# Designing a nanobody against a bacterial YhcH/YjgK/YiaL family protein

The target is a YhcH/YjgK/YiaL family protein from Bacteroidota, possibly one domain of it: MILDSVDNIEFYKSFNADIYEGLQFIKNAPVDIALGEYPISANVKALVMEYETKIDNGFGYEAHKRVIDIQFPFIGKELVKYVTLDKLSAYTAYDEVKDVTFYRTTEPESEVVIGNGIYGIFFPIDAHAPQHCYSNMPEYIKKIVIKIKVT

The starting nanobody, which serves as the first reference: QVQLQESGGGLVQAGGSLRLSCAASERSLGRVVRGWFRQGPGKEREFAAAIRWHSGKTYYADSVKGRFTISRDNDKNTVYLQMNSLKPDDTAVYYCAAATSSFGDSYLYEDAYDYWGQGTQVTVSS

Co-folded model of the target and the binder:
Amino acid sequence: MILDSVDNIEFYKSFNADIYEGLQFIKNAPVDIALGEYPISANVKALVMEYETKIDNGFGYEAHKRVIDIQFPFIGKELVKYVTLDKLSAYTAYDEVKDVTFYRTTEPESEVVIGNGIYGIFFPIDAHAPQHCYSNMPEYIKKIVIKIKVT
Amino acid sequence: QVQLQESGGGLVQAGGSLRLSCAASERSLGRVVRGWFRQGPGKEREFAAAIRWHSGKTYYADSVKGRFTISRDNDKNTVYLQMNSLKPDDTAVYYCAAATSSFGDSYLYEDAYDYWGQGTQVTVSS
């Protein structure tokens, strides 16, 4: 899992070309970008969505087998909970169409805040629980999610 | 939890106007999209209008476009449906709905809305 600023994207240029392409989309996107799906390249697409944060996101942790997620709130901040997959119990079967499995844990979890220029990168081994309030109050989020194929 | 309360329904002559109101109990939740749906006699509930709270962008079903106007009052946490040039076919129970998330055209579909009012009856006589 990577947590970093949009001001530092050049550091990732040599790390992974598809990640860098996704980060460039985030940095160059206008704040008023319309909701929906945006193809970027053969392996990279963006999803633009809006929601309100919750004290409990209602679904727990998610992980994806076939994609890397870059998550960046354009507007608002959210708390994302993070645990490695080896500490989690799946409560759904793997969904082949949505590329998702949902998990619960009683283990101690890490918490990160994204938004205000800060993005998170979640690899297939990174179970993440987004959409949480960081301030115990619901907050409006407009978010870009970059989906990067790994296979 | 968000509670939605519709008001302003009633009986009106064809060609007349009504303004529906929908007040919400919670200011920090259910303010992504607000929508109006309607269910006519013997019909399924259908989309009528929606507004994105933060941008103010509005959407209308073809059957009401040009006659209905959705608007919001941030201070009162209330959405309005101004219904003009009413027709007998507009007779329905009108439901207010609130969504906590939105993606693409999700505002068109009932499943995208997390909270619903009890509805208010509008009857348009010929």
């Amino acid at each position: 899992m990577i947590l970093d600023s949009v001001d530092n994207i050049e550091f990732y240029k040599s790390f992974n070309a598809d990640i860098y392409e996704g980060l460039q989309f985030i940095k160059n996107a206008p704040v008023d970008i319309a909701l929906g799906e945006y193809p970027i390249s053969a392996n990279v697409k963006a999803l633009v969505m809006e929601y309100e944060t919750k004290i409990d996101n209602g679904f727990g942790y998610e992980a994806h087998k076939r994609v890397i997620d870059i998550q960046f709130p354009f507007i608002g901040k959210e708390l994302v909970k993070y645990v490695t997959l080896d500490k989690l119990s799946a409560y759904t079967a793997y969904d082949e169409v949505k590329d998702v499995t949902f998990y619960r844990t009683t283990e101690p979890e890490s918490e990160v805040v994204i938004g205000n220029g800060i993005y998170g990168i979640f690899f297939p081994i990174d179970a993440h629980a987004p959409q949480h309030c960081y301030s115990n109050m619901p907050e409006y989020i407009k978010k870009i999610v970059i989906k990067i194929k790994v296979t | 939890q968000v509670q939605l309360q519709e008001s302003g329904g009633g009986l009106v002559q064809a060609g007349g106007s009504l303004r529906l109101s929908c007040a919400a109990s919670e200011r920090s939740l259910g303010r992504v999209v607000r929508g109006w749906f309607r269910q006519g006699p013997g019909k399924e509930r259908e989309f009528a209008a929606a507004i994105r709270w933060h941008s103010g962008k509005t959407y209308y079903a073809d059957s009401v476009k040009g006659r209905f106007t959705i608007s919001r009052d941030n201070d009162k946490n209330t959405v309005y449906l101004q219904m003009n040039s009413l027709k007998p076919d507009d007779t329905a129970v009108y439901y207010c709905a609130a969504a906590t998330s939105s993606f693409g055209d999700s505002y068109l579909y009932e499943d995208a809305y997390d909270y619903w009012g009890q509805g208010t009856q509008v009857t348009v006589s010929s």

Residues are numbered sequentially along each chain. All structures and effects here are computed by a structure prediction model, and no experiment has confirmed them.

## 1. Leucine 29 to alanine

What happens when leucine 29, in the nanobody's CDR1, is cut back to alanine? Predicted binding is essentially unchanged, and the reference stays as it is. Leu29 lies against the target's Glu52 and Pro138. Ala29 keeps only a slight touch on Glu52 and loses Pro138. The likely reading is that this greasy contact contributes little by itself.

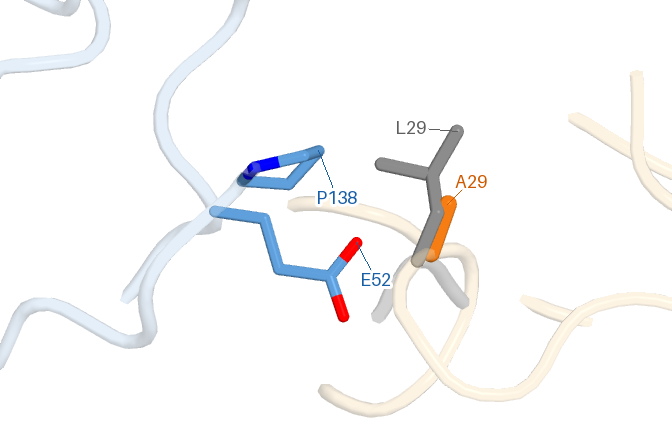
Leucine 29 to alanine, shown with target residues Glu52 and Pro138; the old side chain is gray, the new one orange and the target blue. In every panel, a dashed line is a polar contact in that particular model; the text counts only contacts that most of the models share.

## 2. Glycine 30 to asparagine

The next residue in CDR1 is glycine, which has no side chain. What does the substitution glycine 30 to asparagine do? It is expected to hurt badly, so the reference is kept. Gly30 uses its backbone to hydrogen-bond with the target's Glu52. For the mutant, the model cannot settle on a reliable placement, so there are no new contacts to read. A plausible reason is size: asparagine puts a side chain where the backbone needs to come close.

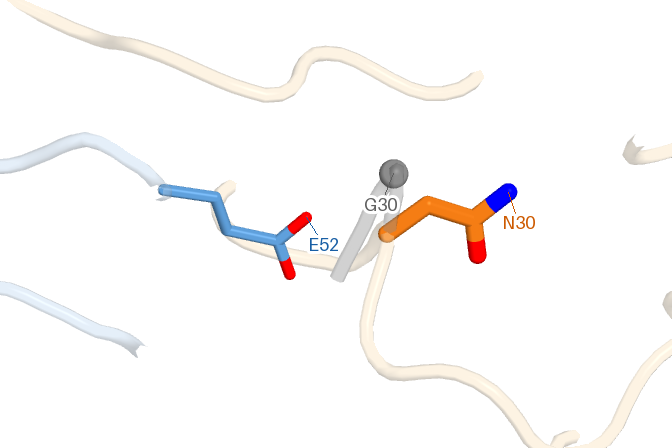
Glycine 30 to asparagine, shown with target residue Glu52.

## 3. Threonine 100 to tyrosine, with phenylalanine 103 to methionine

Can CDR3 take two substitutions at once, threonine 100 to tyrosine and phenylalanine 103 to methionine? Predicted binding is reduced, and the reference does not change. Tyr100 preserves the backbone pairing with the target's Glu52 and even adds contact with Lys54. Met103 trades Phe103's contact with Leu47 for one with Met49. Over in CDR1, Leu29 lets go of both Glu52 and Pro138. The new contacts look reasonable, so they don't explain the drop, and the pair can't be split into separate effects.

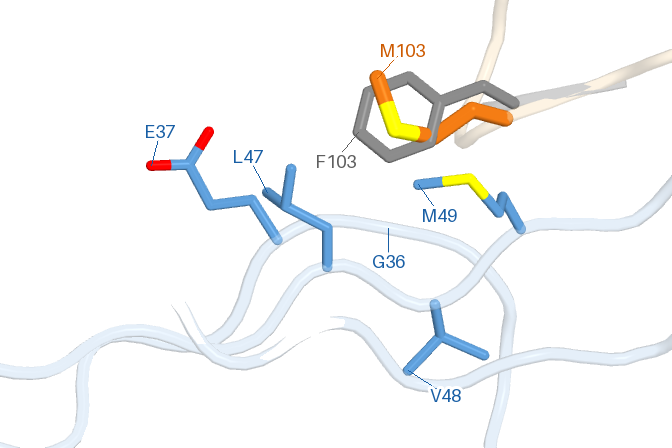
Phenylalanine 103 to methionine, shown with target residues Gly36, Glu37, Leu47, Val48 and Met49.

## 4. Serine 101 to valine, with phenylalanine 103 to tyrosine

What if serine 101 becomes valine while phenylalanine 103 becomes tyrosine? This mutant is also expected to hurt, and the reference carries on unaltered. Val101 still rests on the target's Tyr51, as Ser101 does, and Tyr103 moves from Leu47 to Met49. The visible losses are in CDR1: Leu29 leaves Glu52 and Pro138, and Gly30 gives up its backbone hydrogen bond to Glu52. Perhaps the altered CDR3 shifts how the nanobody sits, but neither substitution can be singled out.

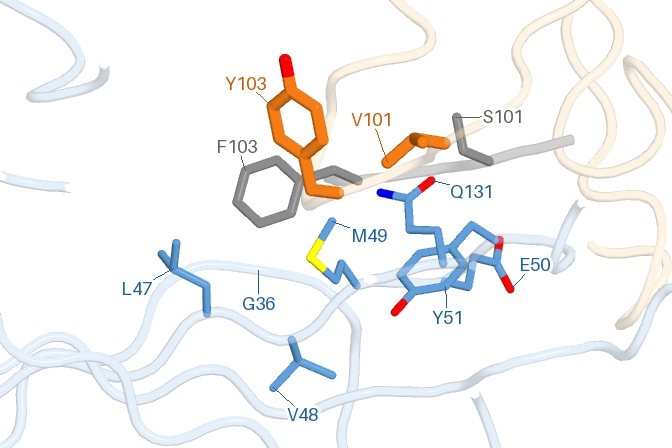
Serine 101 to valine and phenylalanine 103 to tyrosine, shown with target residues including Leu47, Met49, Glu50 and Tyr51.

## 5. Serine 28 to aspartate, with phenylalanine 103 to valine

How does the design respond to serine 28 to aspartate in CDR1 together with phenylalanine 103 to valine in CDR3? Predicted binding is greatly reduced, leaving the reference in place. Ser28 sits on the target's Pro138 and Phe103 on Leu47, but the mutant has no trustworthy pose to compare with them. An added negative charge may be unwelcome near a target surface that carries Glu50 and Glu52. That remains a guess, since the valine could be equally responsible.

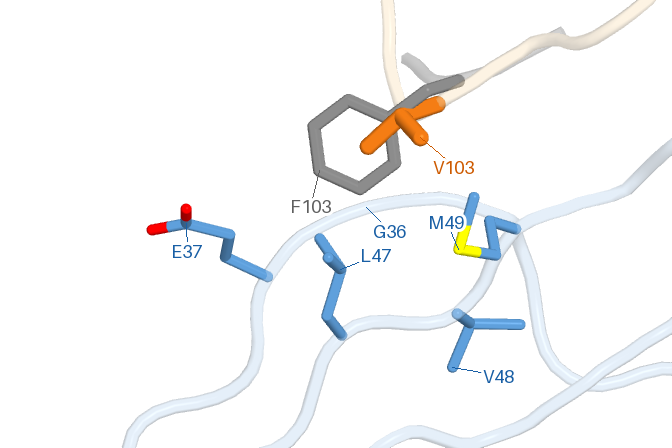
Phenylalanine 103 to valine, shown with target residues Gly36, Glu37, Leu47, Val48 and Met49.

## 6. Serine 28 to arginine, with glycine 104 to glutamate

What do two longer, charged side chains do, with serine 28 changed to arginine and glycine 104 to glutamate? Predicted binding is improved, and this mutant becomes the new reference. Arg28 still covers the target's Pro138 and now reaches Met137 as well. Glu104, in CDR3, lies against Gly36, where Gly104 had no steady contact. The added reach of both side chains probably helps, though the two were never tested apart.

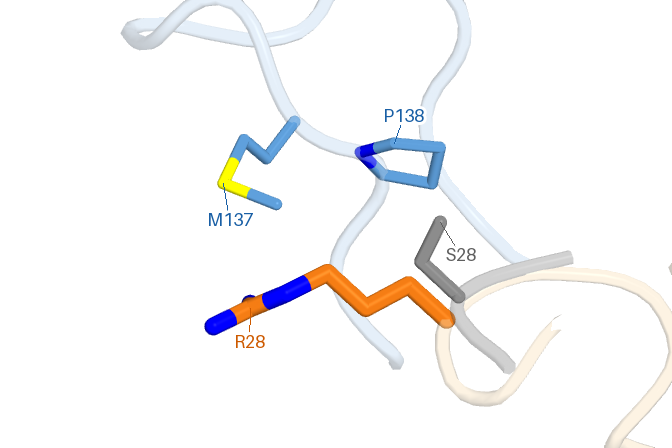
Serine 28 to arginine, shown with target residues Met137 and Pro138.

## 7. Arginine 52 to tyrosine

Does arginine 52, in CDR2, have to be an arginine, or will tyrosine do? Predicted binding is about the same, so the reference remains the mutant with Arg28 and Glu104. Arg52 packs against the target's Leu35 and forms a salt bridge with Glu50. Tyr52 loses the salt bridge but stays on Leu35. Some CDR3 contacts fade too, including those of Phe103 with Val48 and Met49. The broad aromatic ring may make up for the missing charge.

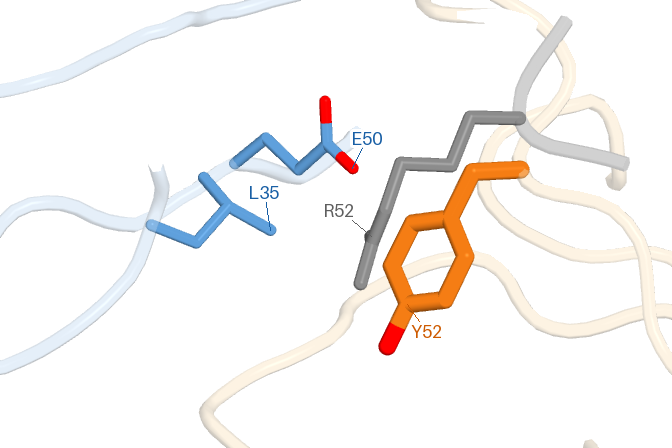
Arginine 52 to tyrosine, shown with target residues Leu35 and Glu50.

## 8. Phenylalanine 103 to asparagine

What if phenylalanine 103 is replaced alone, by the smaller, polar asparagine? The substitution is expected to help, and it joins Arg28 and Glu104 in the new reference. That is surprising on contacts alone. In the previous reference, Phe103 covers the target's Gly36, Leu47, Val48 and Met49, whereas Asn103 has only a faint touch on Leu35. Ser102 also loses its packing on Glu50. The contacts don't explain the gain; they do show that more contact is not always better.

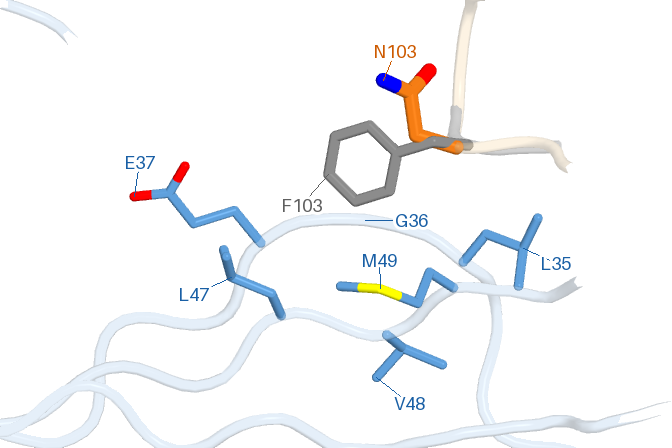
Phenylalanine 103 to asparagine, shown with target residues Leu35, Gly36, Glu37, Leu47, Val48 and Met49.

## 9. Arginine 52 to serine

Position 52 took tyrosine in an earlier mutant; will it take serine, which is far smaller? Here predicted binding is greatly reduced, and the reference holds. Ser52 barely meets the target's Glu50, so both the salt bridge and the packing on Leu35 are gone. Arg28 also comes off Pro138, and Thr100 loses a hydrogen bond to Lys54, while Ser102 gains packing on Glu50. Serine is probably too short to do the work of either arginine or tyrosine.

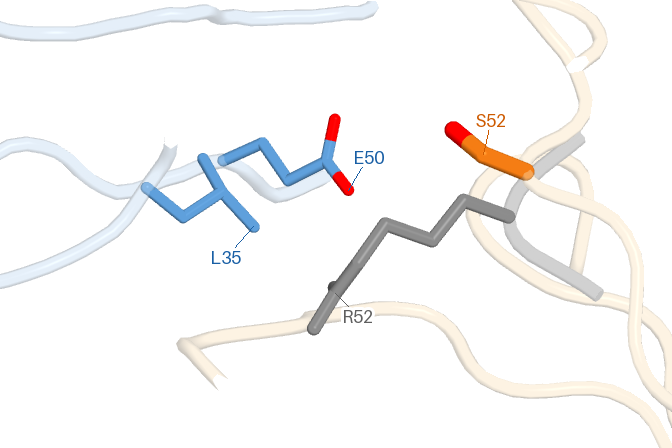
Arginine 52 to serine, shown with target residues Leu35 and Glu50.

## 10. Arginine 28 to serine, with arginine 52 to serine

And if arginine 28 returns to serine while arginine 52 also becomes serine? The double mutant is expected to hurt badly, and the reference is retained. Ser28 only grazes the target's Glu52 and Pro138, with Met137 left uncovered. Ser52 makes a hydrogen bond to Glu50 but no longer packs on Leu35. Because serine 52 does similar harm without any change at 28, this result says little about what Arg28 is worth.

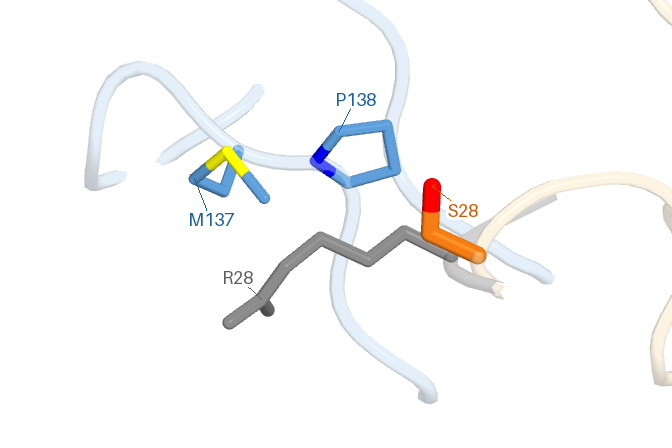
Arginine 28 to serine, shown with target residues Met137 and Pro138.

## 11. Serine 102 to threonine

Serine and threonine differ by one methyl group. Does that matter at position 102 in CDR3? It seems to: predicted binding is reduced, and the reference stands. Ser102 pairs backbone to backbone with the target's Glu50. Thr102 loses that pairing and only skims Glu50, and Thr100 loses its hydrogen bond to Lys54. The extra bulk may crowd a place where the two chains run close together.

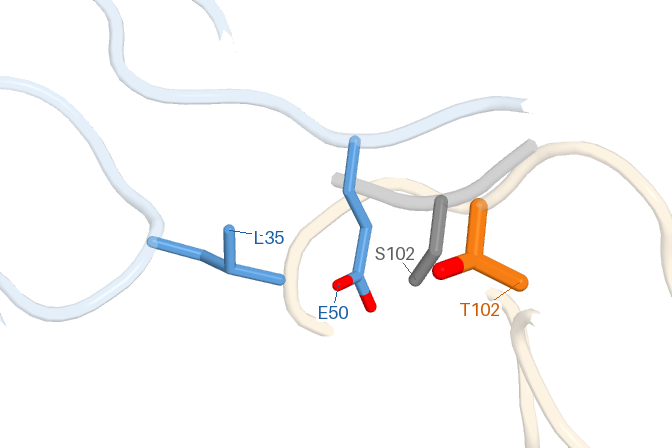
Serine 102 to threonine, shown with target residues Leu35 and Glu50.

## 12. Valine 32 to histidine, with valine 33 to aspartate

What becomes of CDR1 when two neighboring valines turn polar, valine 32 to histidine and valine 33 to aspartate? Predicted binding falls sharply, and the reference is untouched. Val32 packs along the target's Glu50, Tyr51 and Glu52, while Val33 only brushes Glu50. The mutant has no dependable pose. Asp33 would bring a negative charge near Glu50, which could repel it, but the two substitutions can't be separated.

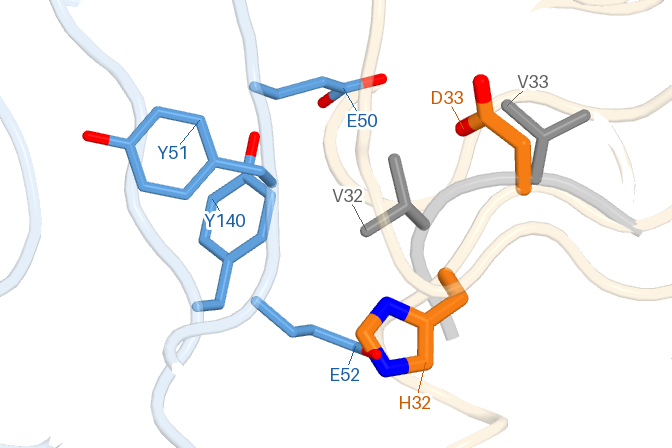
Valine 32 to histidine and valine 33 to aspartate, laid onto the earlier design's pose, with target residues Glu50, Tyr51, Glu52 and Tyr140.

## 13. Valine 32 to leucine

Would a gentler substitution at the same place, valine 32 to leucine, fare differently? No: it too is expected to hurt badly, and the reference persists. Leucine is as greasy as valine, yet the model again finds no reliable placement against Glu50, Tyr51 and Glu52 of the target. Since polarity barely changes, the likelier problem is size or shape, in a spot that valine fits closely.

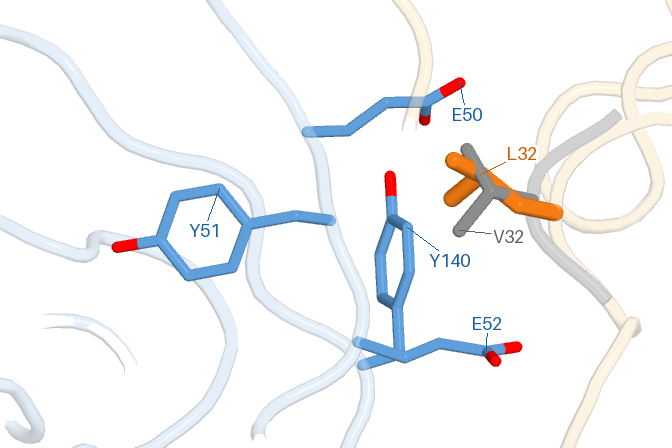
Valine 32 to leucine, shown with target residues Glu50, Tyr51, Glu52 and Tyr140.

## 14. Leucine 29 to alanine, with arginine 52 to tyrosine

Leucine 29 to alanine and arginine 52 to tyrosine have each been tried alone, on earlier references. What do they do together on the current one? Predicted binding is reduced, so the reference is kept. Ala29 again loses the target's Pro138, and Tyr52 again holds Leu35 without the salt bridge to Glu50. This time Arg28 comes away from Pro138 too. Small losses that are tolerable singly may add up.

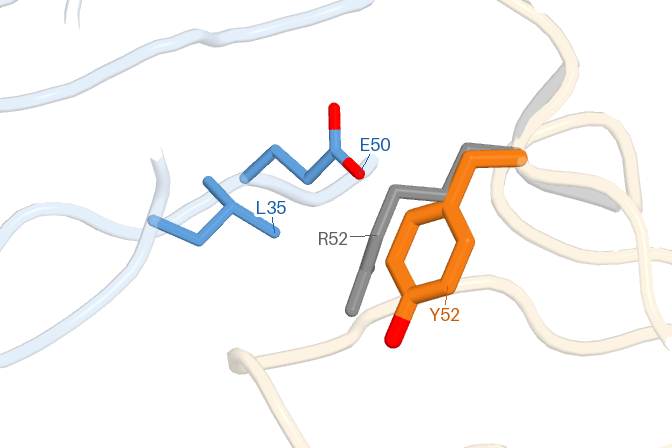
Arginine 52 to tyrosine, shown with target residues Leu35 and Glu50.

## 15. Glycine 30 to aspartate

Can glycine 30 accept aspartate, a charged relative of the asparagine tried before? Predicted binding is greatly reduced, and the reference is not replaced. Asp30 loses the backbone hydrogen bond to the target's Glu52. Arg31 loses its own, Val32 no longer packs on Glu52, and Thr100 drops its bond to Lys54; extra packing by Ser102 on Glu50 doesn't compensate. With asparagine failing too, bulk at this position is the simplest shared explanation.

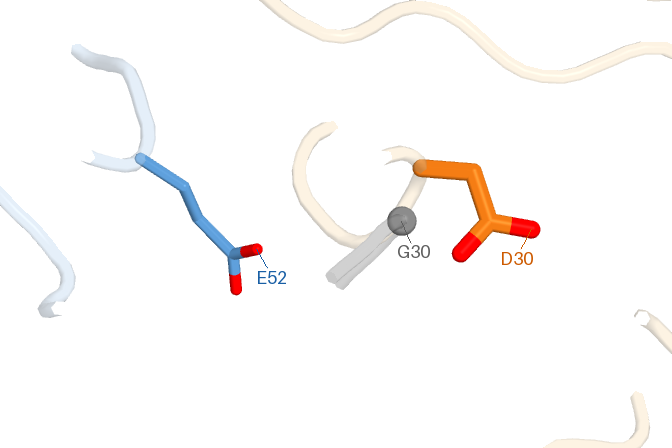
Glycine 30 to aspartate, shown with target residue Glu52.

## The final design

The best design is the reference that stood from the eighth mutant onward, carrying Arg28, Asn103 and Glu104. Its predicted binding is much improved over the starting nanobody, though the model is only moderately confident in the interface.

The final sequence: QVQLQESGGGLVQAGGSLRLSCAASERRLGRVVRGWFRQGPGKEREFAAAIRWHSGKTYYADSVKGRFTISRDNDKNTVYLQMNSLKPDDTAVYYCAAATSSNEDSYLYEDAYDYWGQGTQVTVSS

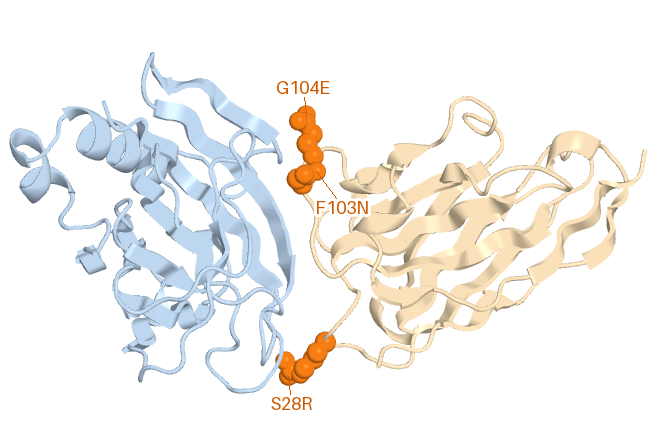
The whole final complex, with the target pale blue, the nanobody pale orange and the side chains that differ from the start as orange spheres.

## What this target wants from a binder

The predictions favor a binder that lines up closely with the target's strand from Met49 to Glu52. Glycine at 30 and serine at 102 suit that approach, as both bond to the strand through their backbones, and every larger side chain tried there is expected to hurt. Position 32 favors valine: leucine alone fares badly, as does histidine alongside a second change.

At 52, the predictions favor a side chain large enough to cover the target's Leu35. Arginine adds a salt bridge to Glu50, tyrosine can stand in for it in one context, and serine falls short. Leucine 29 looks dispensable alone, but less so when position 52 is weakened too.

At the edges, arginine at 28 and glutamate at 104 are favored as a pair, with their separate shares unknown. Asparagine at 103 is favored over phenylalanine for reasons the contacts don't reveal; methionine, tyrosine and valine were tried there only alongside other changes. What the predictions advise against is bulk where the backbones meet, a short side chain at 52, and, more tentatively, new negative charge near Glu50 and Glu52.